Designing an antibody against an archaeal DUF1284 protein

The target is a DUF1284 domain-containing protein from Archaea, possibly just one domain of it. Its site is mostly helical and mixes hydrophobic side chains with polar and charged ones.

Target sequence: MEKKLSKYEIELRPHHVLRYINYIKNPKANHFAEFRKIKGDFHSDKLVKHWINTLKSLFENPKLRFKYVQGIDSICKKCEHNKECHDKDHEYYKIVKKADKDAIKNILELEFGKVYTAKFLWELFRRKGWL

Starting antibody Fv: VH: DVQLQESGPSLVKPSQTLSLTCSVTGDSIASGYWSWIRKFPGNRLEYMGYVFFFDFTFYNPSLKSRISITRDTSKNQYYLDLNSVTTEDTATYYCANGGLDYWGQGTLVTVSA VL: DIVLTQSPATLSVTPGNSVSLSCRASQSVGTSLHWYQQKSHESPRLLIKAASTLMSGIPSRFSGSGSGTDFTLSINSVETEDFGMYFCQQRYNGSRTFGGGTKLEIK

Structure prediction before any mutation:
């Protein structure tokens, strides 16, 4: 039985969206592997599957709505390392927070807190030449 | 306060690989995205591509098969490799941050036999 | 791909007069159009992002307007420090194409 997501409740950090482009291009790659070398095995296979399923649902459902957030998003809510990942004193927190700000501003050219449709995301990916 | 500086050879022979380094101070390249741009004789600018956090890259389609942009966060440097160059690749090469509001001073690379 | 055509190629102006520089896109880029200045022996400097947003530290005599395919950079009361090259750039697609430039020179 598929888990239903609310049209209004999907929240995404920008880098989680951009990582999905890499997944589309190479599904067999060891996604998030770079953090294993820096942070150990920080992101489990369970997290990776949840990330894939969340982003895939946007590509299956054009009317789904989501917004970009700076903190805990729908992916992070199911991460066993959520507390560590959002510890303000941890180096990883600072790196990713800056990456999300740069991504939203300069790569995606969108806004935190604004609601977008999944169809808008599809059109954005095509327009940017990422698909 | 962010500063970028290009380094590498000023002369490269046709068919070789042009390899450049951008050294960044005042900011960490571990986050954000980092670009290469070139300016041809005659003042034409071309956006070459970028590298982003977790090694997401974009390459201008005109260069896709020849270009590679990589980084070394331990040295706070990122790199351009452009394969199989011709005299048409003679240009001033710039590194810049992703927003293009901080640029290096540029380095002229001449491709000549 | 998206082609940006800048006109005129060269614009001669007496300091104190106002000018407008044109950038025309081969297809709509929305407001994803940016303007740069490059003076001799310097790197490009971002003046205006997203068609009309003036960057911090850029004099208010600079302004940008337009959307879709037609964009204008305006300089009110040109000063001697303003002479040089001006480029537009689209970021609508990933190629991030630049225009061919307009040279602003003293009359």
């Amino acid at each position: 039985m598929e888990k239903k997501l609310s049209k209004y409740e999907i929240e995404l950090r920008p880098h989680h969206v951009l990582r999905y482009i890499n997944y589309i291009k190479n599904p067999k790659a060891n996604h998030f592997a770079e953090f294993r070398k820096i942070k150990g095995d920080f992101h489990s296979d369970k997290l990776v599957k949840h990330w894939i399923n969340t982003l895939k649902s946007l590509f299956e459902n054009p009317k789904l709505r989501f917004k970009y957030v700076q903190g805990i998003d729908s992916i992070c809510k199911k991460c066993e390392h959520n507390k560590e990942c959002h510890d303000k004193d941890h180096e990883y927190y600072k790196i990713v927070k800056k990456a999300d700000k740069d991504a939203i501003k300069n790569i995606l050219e969108l806004e935190f807190g604004k609601v977008y449709t999944a169809k808008f995301l599809w059109e954005l990916f095509r327009r940017k030449g990422w698909l | 306060d962010v500063q970028l500086q290009e380094s590498g050879p000023s002369l490269v022979k046709p068919s070789q690989t042009l390899s450049l380094t951008c050294s960044v101070t005042g900011d960490s390249i571990a986050s954000g995205y980092w670009s290469w741009i070139r300016k041809f004789p005659g003042n034409r600018l071309e956006y070459m591509g970028y590298v982003f956090f977790f090694d997401f890259t974009f390459y201008n389609p005109s260069l896709k098969s020849r270009i590679s942009i990589t980084r070394d966060t331990s040295k706070n440097q990122y790199y351009l490799d452009l394969n199989s160059v011709t005299t048409e690749d003679t240009a001033t090469y710039y590194c810049a941050n992703g927003g293009l509001d901080y640029w290096g001073q540029g380095t002229l690379v001449t491709v000549s036999a | 791909d998206i082609v940006l055509t800048q006109s005129p190629a060269t614009l001669s102006v007496t300091p104190g007069n106002s000018v407008s520089l044109s950038c025309r896109a081969s297809q709509s880029v929305g407001t994803s159009l940016h303007w740069y200045q490059q003076k001799s022996h310097e790197s490009p400097r971002l003046l205006i992002k997203a068609a009309s947003t003036l960057m911090s530290g850029i004099p208010s005599r600079f302004s940008g307007s337009g959307s879709g395919t037609d964009f204008t950079l305006s300089i009110n009361s040109v000063e001697t420090e303003d002479f040089g090259m001006y480029f537009c750039q689209q970021r609508y697609n990933g190629s991030r194409t630049f225009g061919g430039g307009t040279k602003l020179e003293i009359k």

Every structure and binding change here is a computed prediction, not a measurement. HC and LC mark the antibody's heavy and light chain residues, numbered sequentially along each chain, and all other residues are the target's. Each design is made from, and compared with, the best so far, called the template.

1. Problem: HC Ser31, in CDR-H1, packs against target Ile95, Lys98 and Ala99. Does mutating it to Thr reduce predicted affinity? Solution: No, predicted affinity seems steady, and the template stays. Thr hydrogen-bonds to Lys98 but leaves Ala99, while HC Ala30 loses Ile95 and LC Ser32 loses its hydrogen bond to Glu109. The gain and losses may cancel.

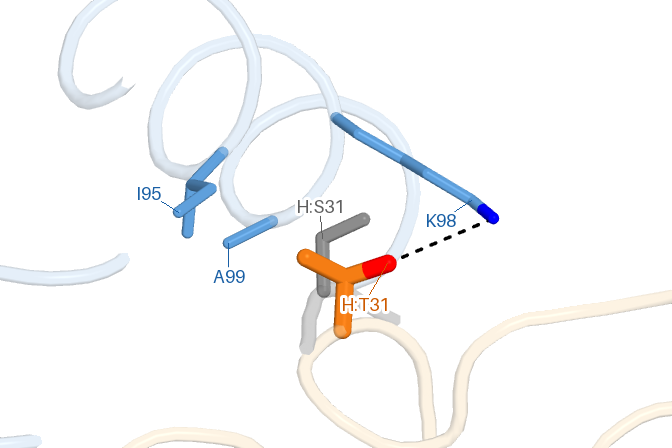
HC Ser31 to Thr near target Ile95, Lys98 and Ala99, with the old side chain gray, the new one orange and target residues blue. Dashes in these pictures mark polar contacts in a single prediction; some don't hold up in repeat predictions, and the text doesn't count them.

2. Problem: HC Phe58, in CDR-H2, rests against target Trp130. If it became Met, would modelled binding suffer? Solution: No, it would improve, and Met58 enters the template. Met packs on the same tryptophan, so the contacts alone do not explain the gain. Its flexible, sulfur-bearing chain may fit the indole more comfortably than a rigid ring does.

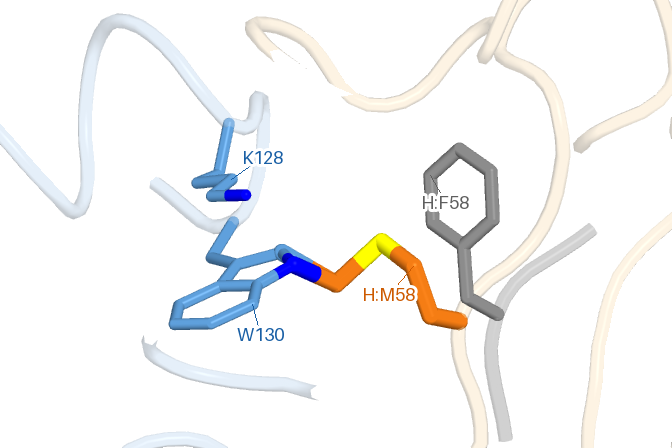
HC Phe58 to Met, with target Lys128 and Trp130.

3. Problem: LC Asn93, in CDR-L3, only grazes target Arg127 and Lys128. In which direction does Asn93 to Ser push predicted binding? Solution: Nowhere; it stays put, as does the template. Ser is equally peripheral, so exchanging these small polar side chains probably matters little.

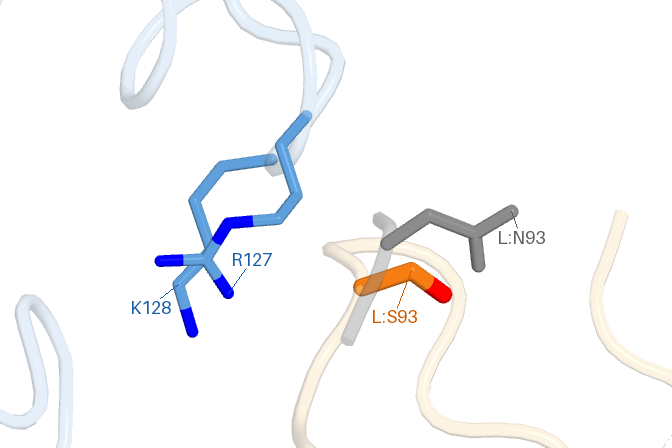
LC Asn93 to Ser, with target Arg127 and Lys128.

4. Problem: HC Met58 packs on target Trp130, while LC Tyr92, in CDR-L3, lies against Arg127 and makes a backbone hydrogen bond to it. Are HC Met58 to Phe and LC Tyr92 to Asn together predicted to strengthen or weaken binding? Solution: They are predicted to weaken it, and both are dropped. Phe58 finds no stable contact, and Asn92 leaves Arg127 and merely brushes Glu109. HC Phe53 also loses target Tyr92, and LC Arg91 loses its backbone hydrogen bond to Lys128. Design 2 suggests that restoring Phe costs something, and removing a ring from beside the arginine may too, but their shares cannot be separated.

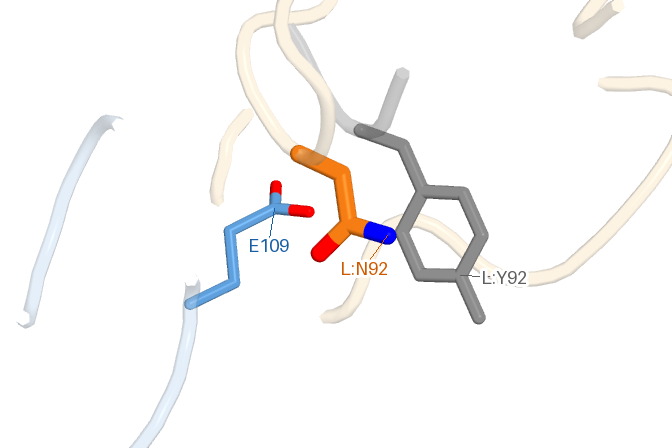
LC Tyr92 to Asn near target Glu109, with the old binder superimposed on the new pose.

5. Problem: HC Phe56, in CDR-H2, contacts target Leu18, Ile21 and Trp130 in the template. After mutation to Tyr, does computed binding go down? Solution: Yes, it goes down, so Phe stays. Tyr keeps Ile21 but trades Leu18 and Trp130 for Asn22. The added hydroxyl may make the side chain too long or too polar for this hydrophobic spot.

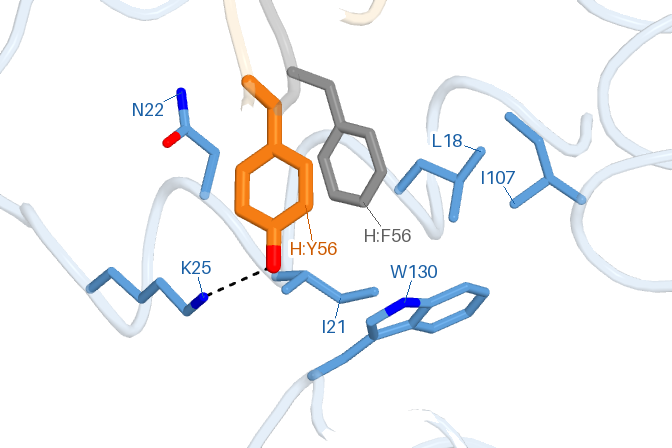
HC Phe56 to Tyr, with target Leu18, Ile21, Asn22 and Trp130 among the residues shown.

6. Problem: LC Arg96, in CDR-L3, hydrogen-bonds to the backbone of target Asn106. Does Arg96 to Ser reduce predicted affinity? Solution: No, predicted affinity seems steady, and the template is unchanged. The short Ser has no lasting contact with the target. The lost bond may contribute little, since holding a long, charged side chain in place has its own cost.

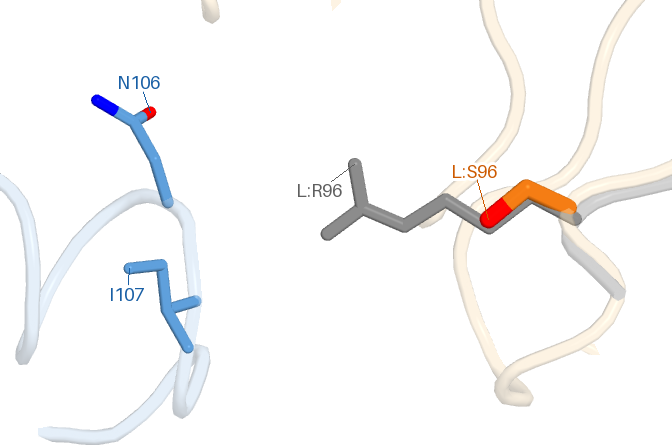
LC Arg96 to Ser, with target Asn106 and Ile107.

7. Problem: HC Tyr33, in CDR-H1, packs on target Asn106 and Ile107, and LC Tyr92 still has its packing and backbone bond with Arg127. If HC Tyr33 became Phe and LC Tyr92 became Trp, would modelled binding suffer? Solution: No, it would improve, and both mutations join the template. Phe33 keeps the old contacts and adds packing and a backbone hydrogen bond with Asp102. Trp92 holds Arg127 as Tyr did, and HC Ser31 gains hydrogen bonds to the backbone of Ile95 and Ala99. Shedding the hydroxyl may seat CDR-H1 better, and a broader ring may suit the arginine, but neither mutation can be credited alone.

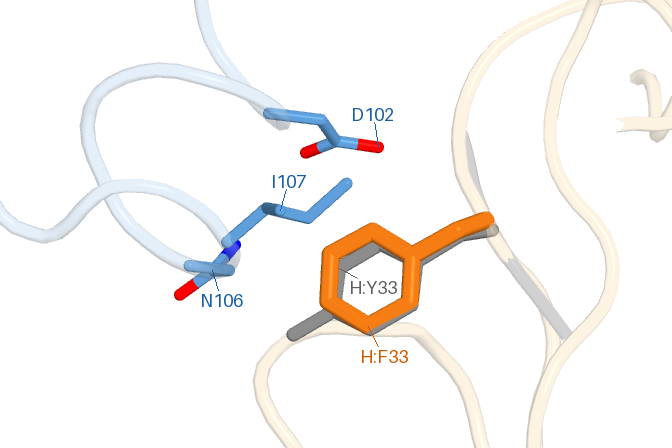
HC Tyr33 to Phe, with target Asp102, Asn106 and Ile107.

8. Problem: HC Gly99, in CDR-H3, makes only glancing contact with target Asn106. In which direction does Gly99 to Val push predicted binding? Solution: Neither way, so the template keeps Gly. Val packs against Asn106, but HC Ser31 loses its hydrogen bonds to Ile95 and Ala99, and HC Phe33 loses its bond to Asp102. The new packing may be offset by a disturbance of CDR-H1.

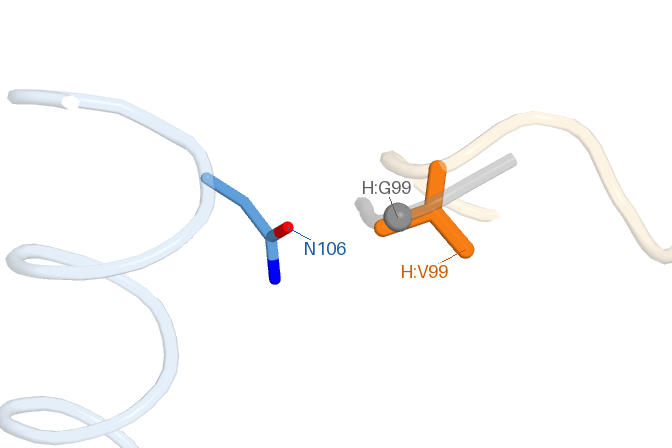
HC Gly99 to Val, with target Asn106.

9. Problem: HC Phe33 packs on target Asp102, Asn106 and Ile107, with its backbone bonded to Asp102. Is the Phe33 to Trp variant predicted to strengthen or weaken binding? Solution: It is predicted to weaken it and is set aside. Trp retains Asn106 and Ile107 but loses Asp102. HC Ser31 now packs on Ala99 but gives up its bonds to the target backbone, and LC Ser32 loses its bond to Glu109. The larger ring probably crowds the loop against the target.

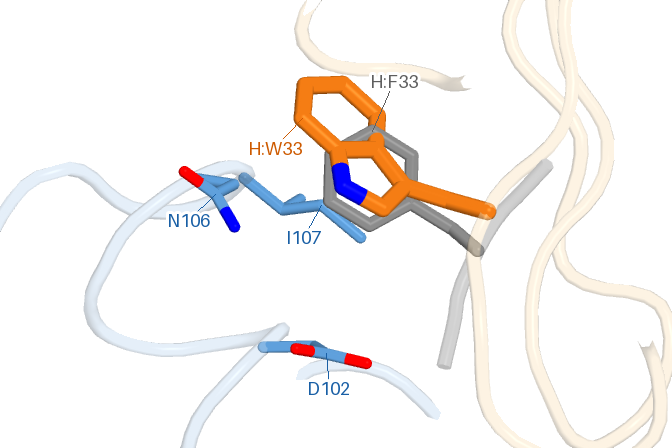
HC Phe33 to Trp, with target Asp102, Asn106 and Ile107.

10. Problem: HC Phe33 again starts against target Asp102, Asn106 and Ile107. After mutation to Leu, does computed binding go down? Solution: No, it goes up, and Leu33 is carried forward. Leu keeps the backbone hydrogen bond to Asp102, while its packing narrows to Ile107. Together with design 9, this suggests that a compact hydrophobic side chain fits here better than a broad one, even if it touches less.

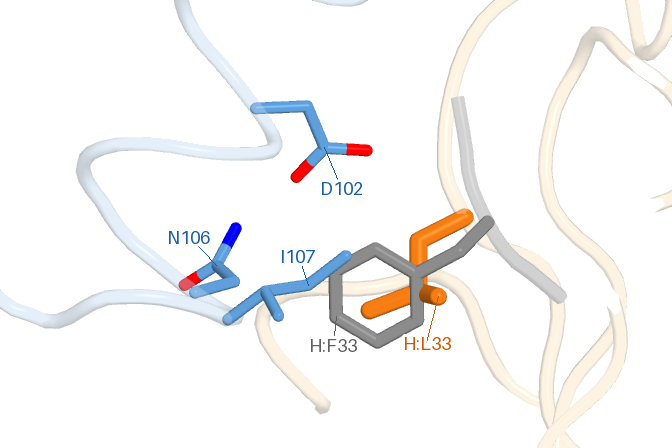
HC Phe33 to Leu, with target Asp102, Asn106 and Ile107.

11. Problem: In the present template, HC Phe56 packs only on target Ile21. Does Phe56 to Leu reduce predicted affinity? Solution: No, predicted affinity seems to increase, and the template takes Leu56. The partner is still Ile21, so no new contact accounts for the gain. Considering Tyr in design 5 as well, this spot probably prefers a smaller, nonpolar side chain.

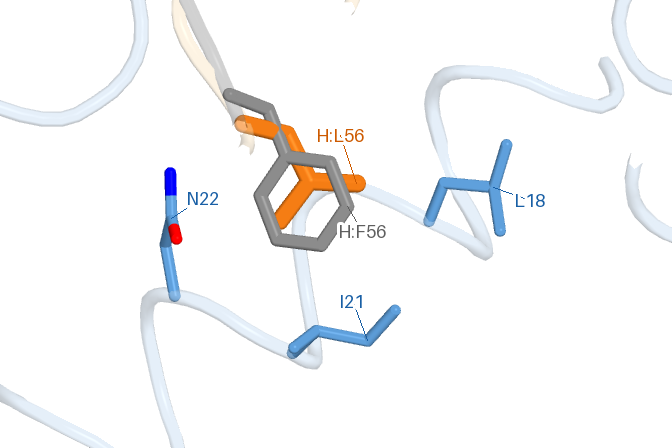
HC Phe56 to Leu, with target Leu18, Ile21 and Asn22.

12. Problem: LC Gly94, in CDR-L3, now just skims target Arg127 and Lys128. If it became Ala, would modelled binding suffer? Solution: No, it would hold steady, and the template remains. Ala is just as loosely engaged, so its methyl group seems to add little. A backbone hydrogen bond appears between HC Ser31 and Lys98, without evident benefit.

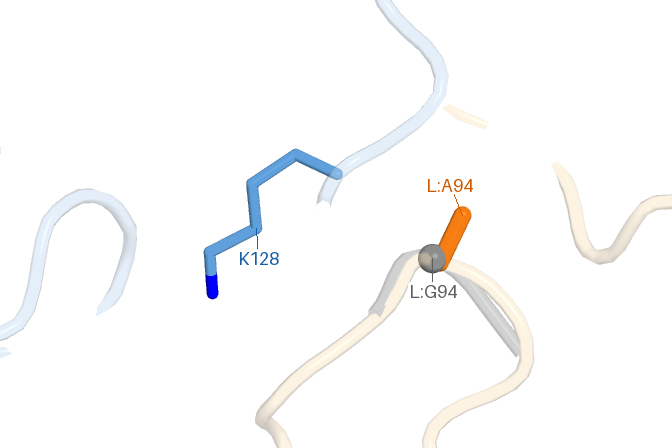
LC Gly94 to Ala, with target Lys128.

13. Problem: HC Phe52, in CDR-H2, packs among target Leu18, Ala99, Ala103 and Ile107. In which direction does Phe52 to Met push predicted binding? Solution: Sharply downward, so Phe is retained. Met is left with only a faint touch on Leu18. HC Phe54 shifts from Leu18 to His15, HC Leu56 picks up Asn22, and HC Ser31 loses its bonds to the target backbone. A thin, flexible chain probably cannot fill this hydrophobic pocket or steady its neighbours as the ring does.

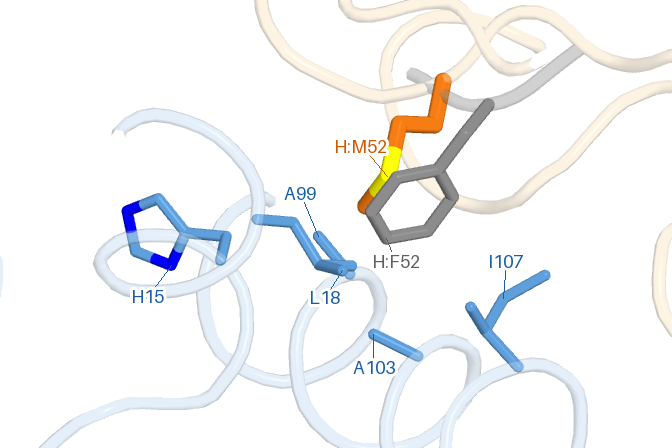
HC Phe52 to Met, with target His15, Leu18, Ala99, Ala103 and Ile107.

14. Problem: HC Phe52 still sits among target Leu18, Ala99, Ala103 and Ile107. Is the Phe52 to Tyr variant predicted to strengthen or weaken binding? Solution: Neither; predicted binding stays about the same, and the template stands. Tyr preserves the packing, adds His15 and hydrogen-bonds to the backbone of Ala99. The ring appears to be what matters, and the new bond may only repay the cost of burying a hydroxyl.

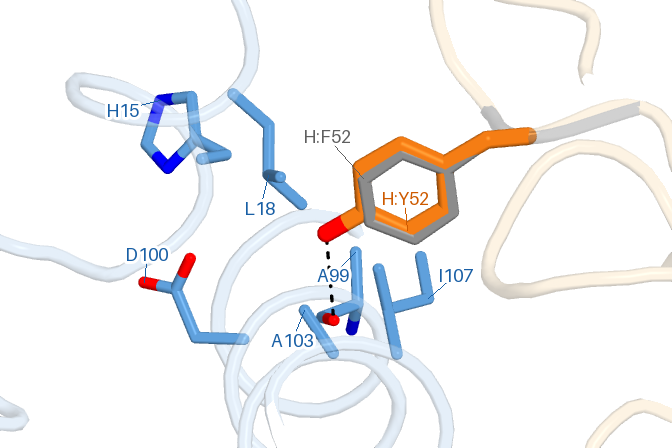
HC Phe52 to Tyr, with target His15, Leu18, Ala99, Ala103 and Ile107 among the residues shown.

The best design overall is design 11, which differs from the start by HC Tyr33 to Leu, HC Phe56 to Leu, HC Phe58 to Met and LC Tyr92 to Trp. It is predicted to bind far better than the starting antibody, and its interface is modelled with confidence.

Final sequence: VH: DVQLQESGPSLVKPSQTLSLTCSVTGDSIASGLWSWIRKFPGNRLEYMGYVFFFDLTMYNPSLKSRISITRDTSKNQYYLDLNSVTTEDTATYYCANGGLDYWGQGTLVTVSA VL: DIVLTQSPATLSVTPGNSVSLSCRASQSVGTSLHWYQQKSHESPRLLIKAASTLMSGIPSRFSGSGSGTDFTLSINSVETEDFGMYFCQQRWNGSRTFGGGTKLEIK

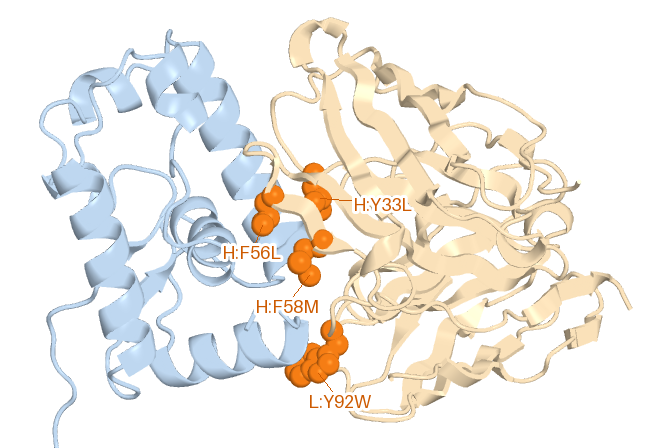
The whole final complex, with the target pale blue, the antibody pale orange and side chains that differ from the start as orange spheres.

The predictions favor an aromatic anchor, Phe or Tyr, at HC 52, in the pocket formed by target Leu18, Ala99, Ala103 and Ile107. Around it they favor leaner hydrophobic side chains: Leu at HC 33 against Ile107, Leu at HC 56 against Ile21 and Met at HC 58 against Trp130. An aromatic at LC 92 appears to suit Arg127, though that position never changes alone. HC Tyr50, Phe53 and Phe54 extend the packing, HC Asp27 forms a salt bridge with Lys98, and LC Ser32 and His34 hydrogen-bond to Glu109, but no design tests these residues.

The substitutions tried at HC 31 and 99 and at LC 93, 94 and 96 make little predicted difference, so an extra contact or hydrogen bond is no guarantee of a gain. The predictions argue against Trp at HC 33, Tyr at HC 56, pairing Phe at HC 58 with Asn at LC 92 and, above all, replacing the ring at HC 52 with Met.